Changes to a minibinder for a PaaI family thioesterase

The target is a PaaI family thioesterase from Actinomycetota.

Target sequence: MTFWENFLDDAVAGVGTPPPMVTALRLPRIAGWEPGRVWGDWELDKDMFHAGGSVFGGYLAALADSFTGLAMSSVLTDEEFFTTSDLRVAYFRPVTTDLHIVAEVLNRGRRQAHVEATFVDDRDKVACKATATQVILPMSEAQGGSNGEKA

Starting binder: DEREELEREFREAKDSYLRLSKLREKIIESYRRNKKKADGEEEEAAEYSAKWFLDQVERAKEKAIERMRAAAKEMKGNGDDVAESEVEKLVR

Backbone model:
């Protein structure tokens, strides 16, 4: 098993030392993973509502950033690390229910990958979709935090 | 057959342990290089990242050791003591 595979298994089991933002943002455990794909469920947390009575779009973006990063991890070797250069979220519907979230690697080249996350509400409707562009780096170039070489 | 499966399981766990040990050394080397170049905030970020990655590597190495020991225990029950001795030498 690779480093990343062990990390993803720990994430499913809810063990280990997750990055601090997981606790701070109340991010859910993933329910499962396979190479190129992760999925999980987010229980509705009304603390994340904006004044309009639906989940704050910035929180949905945080969920998307988390799930796309975990999906990216599923296709890395021990010698690889990544940073996210771009995250776009399209909001189709207000979110007022539990969500099922699936993130998939759409394409992985040598230096760059494209990952998509889809959020489905409890009525089986797509509430939002996100895409991430992720830069693949050698692990030897990993620097303090996820945005090491970014300005 | 069962013997071939145990030998494969042991080899895979050993290979994982050795790879993770090399990864640990690479992370430490990368940290030392970056620390020499870094100023205050960059040094703190590099130290945080190295600590987090090293903690995860140690967790993964412990799992590999557990897998090696489990396979070696089964092999000892089948009359083969070599794998158990190999594990203990490897992880010291």
């Amino acid at each position: 098993m690779t480093f990343w595979e062990n990390f993803l298994d720990d994430a499913v089991a809810g063990v280990g030392t997750p990055p601090p933002m997981v606790t701070a943002l109340r991010l859910p455990r993933i329910a499962g993973w396979e190479p190129g794909r992760v999925w999980g469920d987010w229980e509705l947390d009304k603390d994340m509502f904006h004044a309009g009575g639906s989940v704050f779009g910035g929180y949905l973006a945080a969920l998307a950033d988390s799930f796309t990063g975990l999906a990216m991890s599923s296709v890395l070797t021990d010698e690889e690390f990544f940073t996210t250069s771009d995250l776009r979220v399209a909001y189709f519907r207000p979110v007022t229910t539990d969500l099922h979230i699936v993130a998939e690697v759409l394409n992985r080249g040598r230096r760059q990958a494209h990952v998509e996350a889809t959020f489905v509400d409890d009525r089986d409707k797509v509430a939002c979709k996100a895409t991430a562009t992720q830069v693949i780096l050698p692990m030897s170039e990993a620097q303090g935090g996820s945005n090491g070489e970014k300005a | 057959d069962e013997r071939e499966e145990l030998e494969r399981e042991f080899r895979e766990a050993k290979d994982s342990y050795l790879r993770l040990s090399k990864l640990r050394e690479k992370i430490i080397e990368s940290y030392r290089r970056n620390k020499k170049k870094a100023d205050g905030e960059e040094e703190e970020a590099a130290e945080y990242s190295a600590k987090w990655f090293l903690d995860q590597v140690e967790r993964a190495k412990e799992k590999a050791i557990e897998r090696m020991r489990a396979a070696a225990k089964e092999m000892k029950g089948n009359g083969d003591d070599v794998a158990e001795s190999e594990v203990e030498k490897l992880v010291r």

All structures and effects here come from computer prediction, and none has been confirmed by experiment.

The first candidate carries R33K and F53H, a pair predicted to be very harmful. In the starting binder, R33 on helix 1 only grazes the target's S140, while F53 on helix 2 nestles among the target's F3, W4, F81 and M139. With both changed, the model cannot place the binder reliably. A smaller, more polar histidine in that greasy patch is the likelier cause, though the changes are not separated. The starting design remains the incumbent.

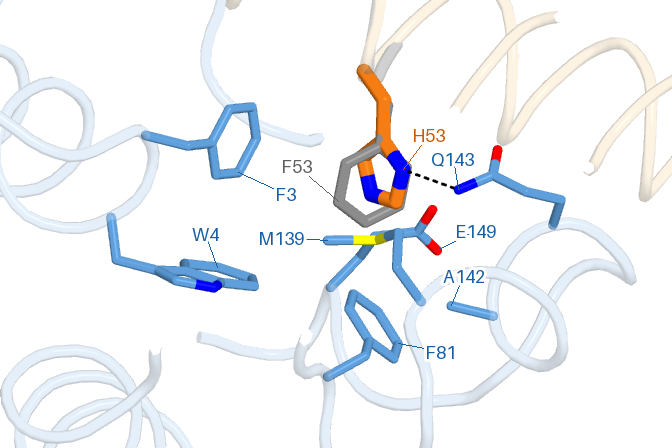
F53H beside the target's F3, W4, F81 and M139, with the old side chain in gray, the new one in orange and target residues in blue. Dashes in these pictures mark polar contacts in a single prediction; the text goes by what most predictions agree on, which may be fewer bonds.

Next comes A46G, on helix 2, which is predicted to be harmless but brings no gain. The alanine brushes the target's G144, and the glycine lies just as lightly against Q143 and G144. The methyl group seems to contribute little, and the incumbent keeps it.

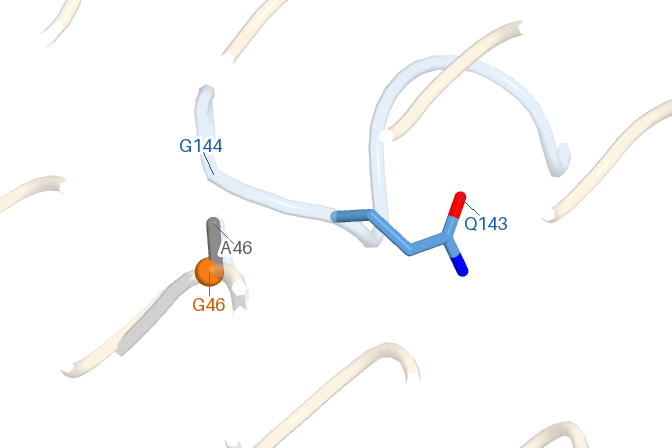
A46G near the target's Q143 and G144.

A45L, A46K and R59H together are predicted to be very harmful, and are dropped. Of these helix 2 residues, A45 has no lasting contact and A46 very little, but R59 forms a salt bridge with the target's D10 and rests against G16. The variant has no dependable binding position. Histidine is shorter than arginine and mostly uncharged, so losing the bridge is a plausible cause, although the two larger side chains may also interfere.

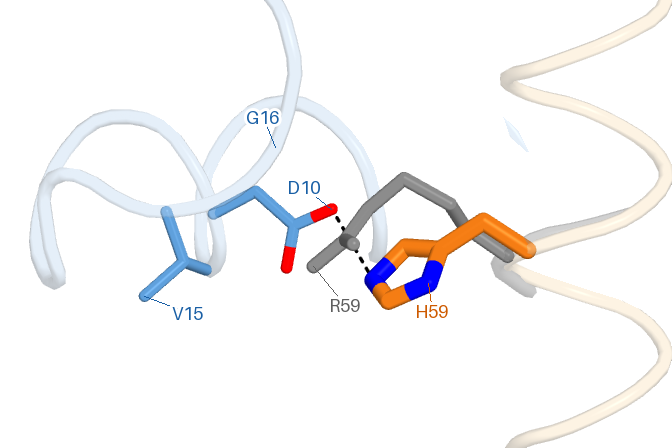
R59H with the target's D10, V15 and G16.

For I27A with F53L, the prediction is again very harmful. The binder's I27, on helix 1, makes only a glancing contact with the target's M139, which F53 also meets. After both side chains shrink, no reliable complex emerges. Leucine is hydrophobic but lacks a broad, flat ring, so greasiness alone may not suffice at 53; I27A could share the blame. Neither change is kept.

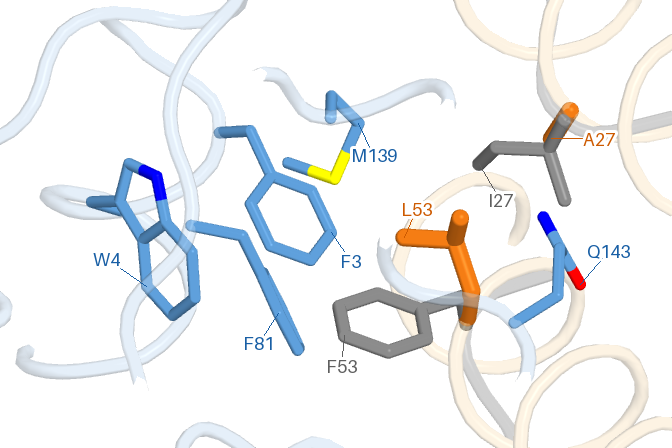
F53L and I27A with the target's F3, W4, F81, M139 and Q143.

The candidate with L20V and K63L is predicted to be very harmful too. On helix 1, L20 leans against the target's F3. On helix 2, K63 lies along the target's N6, hydrogen bonds to its backbone and pairs with D10. The variant's placement is uncertain, so its contacts cannot be read. Valine has less reach toward F3, and leucine can supply neither of lysine's polar interactions, so either could account for the result. The incumbent stands.

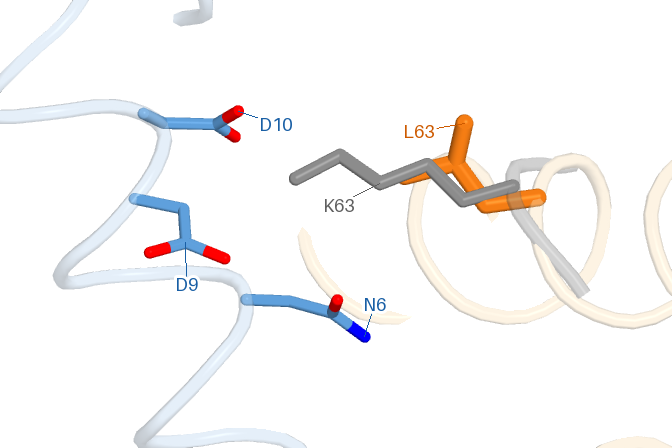
K63L facing the target's N6, D9 and D10.

F53W, made alone, is predicted to be harmful. The tryptophan still meets the target's F3, W4 and M139, but gives up F81 and touches E149. Elsewhere, the binder's N34 gains a hydrogen bond to the backbone of the target's Q143, while its L23 and S30 stop nestling against the target's D78 and S140, respectively. The larger ring appears to fit less well and disturb its surroundings. Phenylalanine stays.

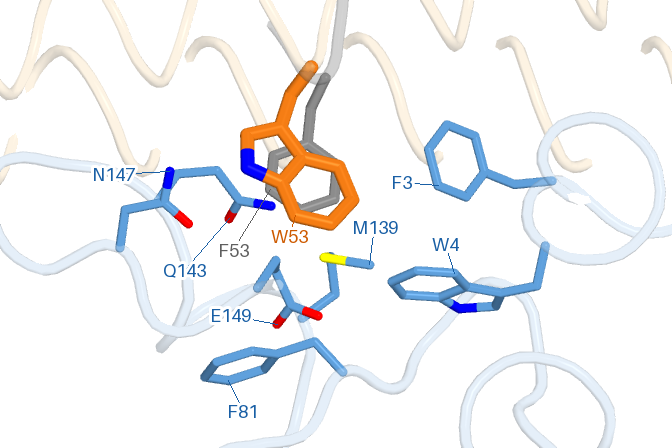
F53W among target residues including F3, W4, F81, M139 and E149.

Combining K26Q, A46G and A60V is predicted to be harmful. Beforehand, the binder's K26 on helix 1 just reaches the target's E79, A46 skims G144, and A60 on helix 2 sits against N6. Afterward, the model finds no trustworthy arrangement. Since A46G was tolerated alone, suspicion falls on the other two: a branched valine may crowd N6, or the lysine's charge may be missed. The set is discarded.

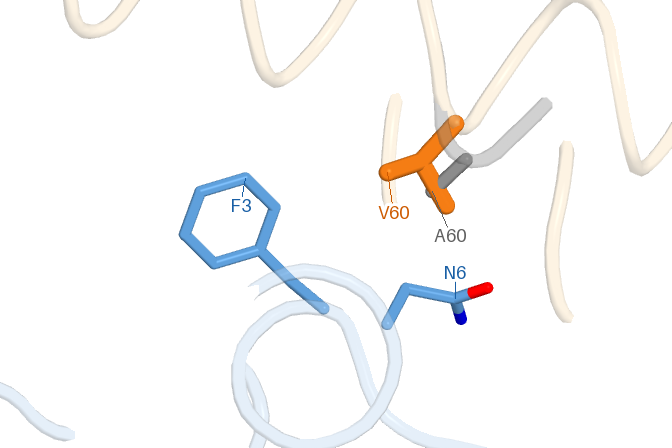
A60V next to the target's F3 and N6.

Q56N, on helix 2, is predicted to be helpful. Like glutamine, asparagine lies against the target's F3 and hydrogen bonds to the backbone of T17. The differences appear elsewhere: the binder's W52 now meets F3 too, and its N34 hydrogen bonds to the backbone of the target's Q143. An amide one carbon shorter may let the surfaces settle closer while preserving the polar link. This candidate becomes the incumbent.

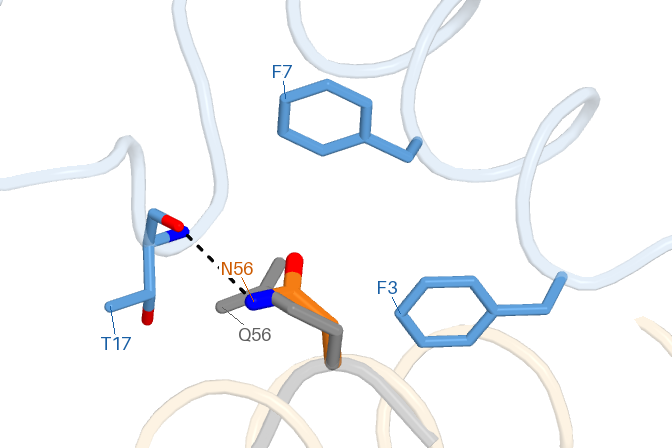
Q56N with the target's F3, F7 and T17.

On that background, N34K on helix 1 is predicted to be harmless, with no net benefit. Lysine keeps the hydrogen bond to the backbone of the target's Q143 and also lies along that residue. However, the binder's S30 loses its close fit against the target's S140 and its hydrogen bond to Q143. Gain and loss may cancel, and the change is not adopted.

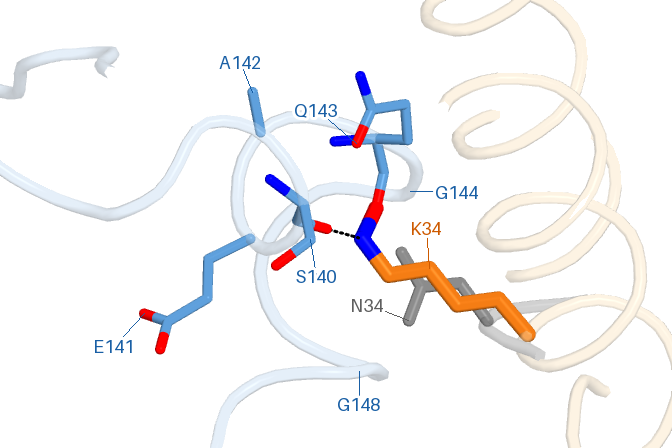
N34K beside the target's S140 to G144.

The prediction for D39G, in a binder loop, is that it is harmless. Neither aspartate nor glycine consistently reaches the target, which fits the lack of effect. The incumbent is unchanged.

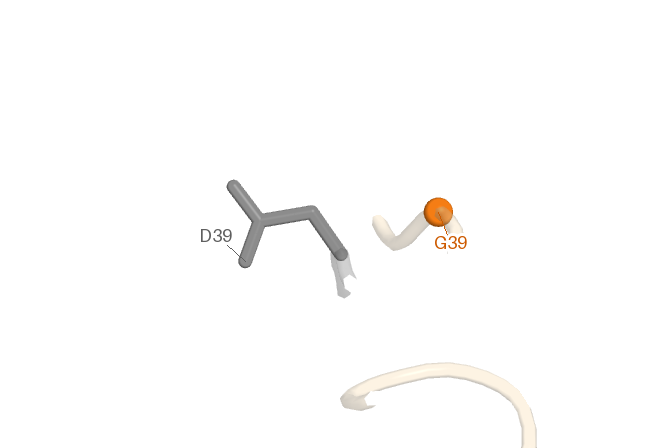
D39G, with no target residue close enough to draw.

L23D, S49A and N56F as a group are predicted to be very harmful. In the incumbent, L23 on helix 1 rests against the target's F3 and D78. On helix 2, S49 hydrogen bonds to the backbone of the target's A142 and touches Q143, while N56 meets F3 and bonds to the T17 backbone. The variant cannot be positioned with confidence. Each change has a possible cost: aspartate puts negative charge beside an aromatic ring and another acid, alanine removes a hydroxyl, and phenylalanine replaces a small amide with nonpolar bulk. None is retained.

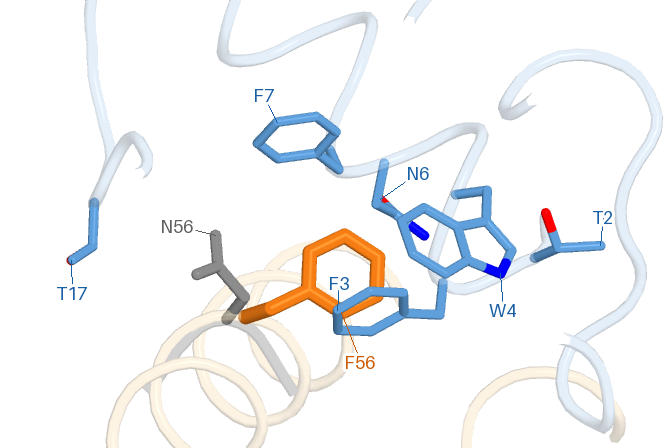
N56F, with the variant laid onto the earlier design's pose, near the target's F3, F7 and T17.

E29D is predicted to be harmless. This helix 1 position stays clear of the target with either acid, and the charge is conserved. With nothing gained, the incumbent keeps glutamate.

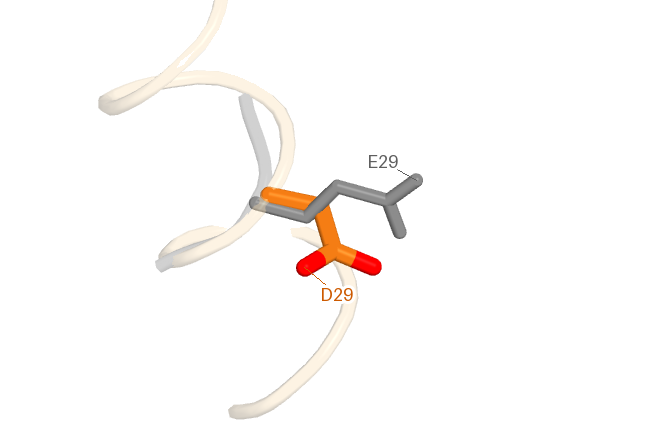
E29D, with no target residue in drawing range.

Pairing N34K with Y48L is predicted to be helpful. Where the binder's N34 bonded to the backbone of the target's Q143, K34 bonds to the backbones of E141 and Q143 and lies along both residues and G144. On helix 2, Y48 rested on the target's P20, whereas L48 makes no persistent contact. N34K alone gave no gain, so the benefit seems to need Y48L, by itself or in partnership. Releasing P20 might let the binder shift toward the loop around Q143, but the contacts do not establish this. Both changes enter the incumbent.

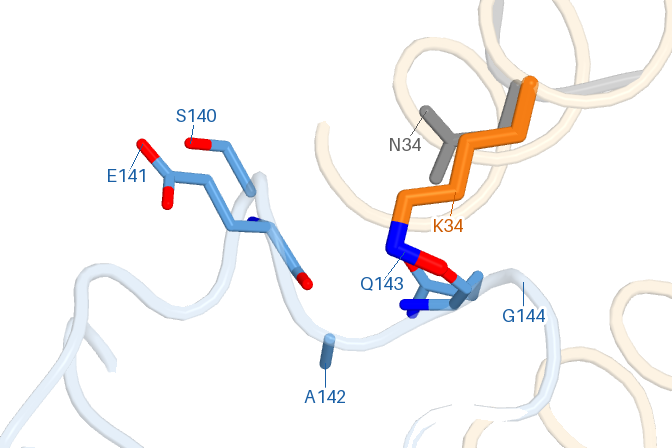
N34K alongside the target's E141, Q143 and G144.

D1S, at the binder's N terminus, comes out as harmless in the prediction. Neither side chain engages the target, so the lost charge appears unimportant. It is not carried forward.

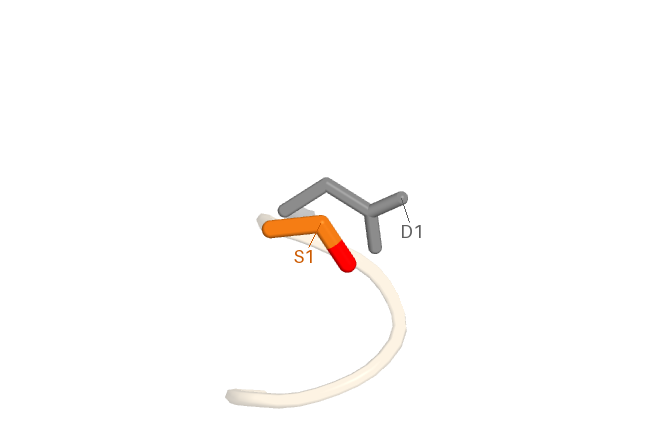
D1S, with no target residue near enough to show.

K26T, A46L and E58K are jointly predicted to be helpful. The binder's K26, which in the incumbent forms a salt bridge with the target's E79, becomes a threonine resting against S140. A46 only skirted the target's Q143 to G145, whereas leucine fits against Q143 and G144. Position 58 on helix 2 stays off the interface with either charge. The backbone of the binder's I27 also gains a hydrogen bond to the target's Q143. Closer contact along this loop may outweigh the lost salt bridge, but no single change can be credited. All three are kept.

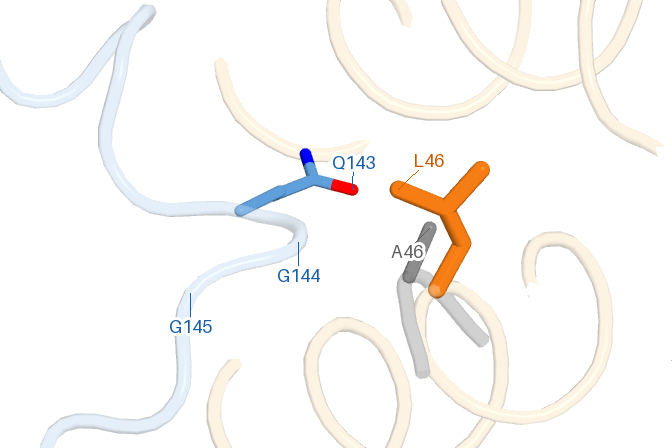
A46L with the target's Q143, G144 and G145.

This last incumbent is the best design overall, carrying K26T, N34K, A46L, Y48L, Q56N and E58K. Its interface is modelled with confidence, and its predicted binding is far better than that of the starting binder.

Final binder: DEREELEREFREAKDSYLRLSKLRETIIESYRRKKKKADGEEEEALELSAKWFLDNVKRAKEKAIERMRAAAKEMKGNGDDVAESEVEKLVR

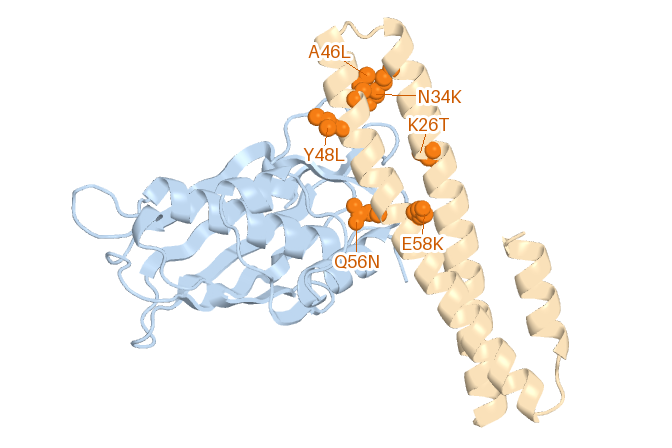
The whole final complex, with the target in pale blue, the binder in pale orange and side chains that differ from the start as orange spheres.

For this target, the predictions favor a hydrophobic cluster around its F3, supplied by the binder's L20, L23, W52, F53 and V57. Position 53, which also meets the target's F81 and M139, does best as phenylalanine: tryptophan is worse alone, and histidine and leucine appear only in poor candidates. Position 56 prefers the short amide of asparagine, bonded to the target's T17 backbone.

Around that cluster, the favored design keeps positive side chains at binder positions 59 and 63 for the target's D10 and at 19 for D78, with a small alanine at 60 against N6. It lines the target's S140 to G144 loop with small polar residues at 26 and 30, leucine at 46, and lysine at 34, the last accompanied by leucine at 48. The changes tried at binder positions 1, 29 and 39, away from the target, offer nothing. On the weaker evidence of combined changes, the predictions argue against shrinking L20, making position 23 acidic, adding bulk at 56 or 60, and removing the positive charges that face the target's D10.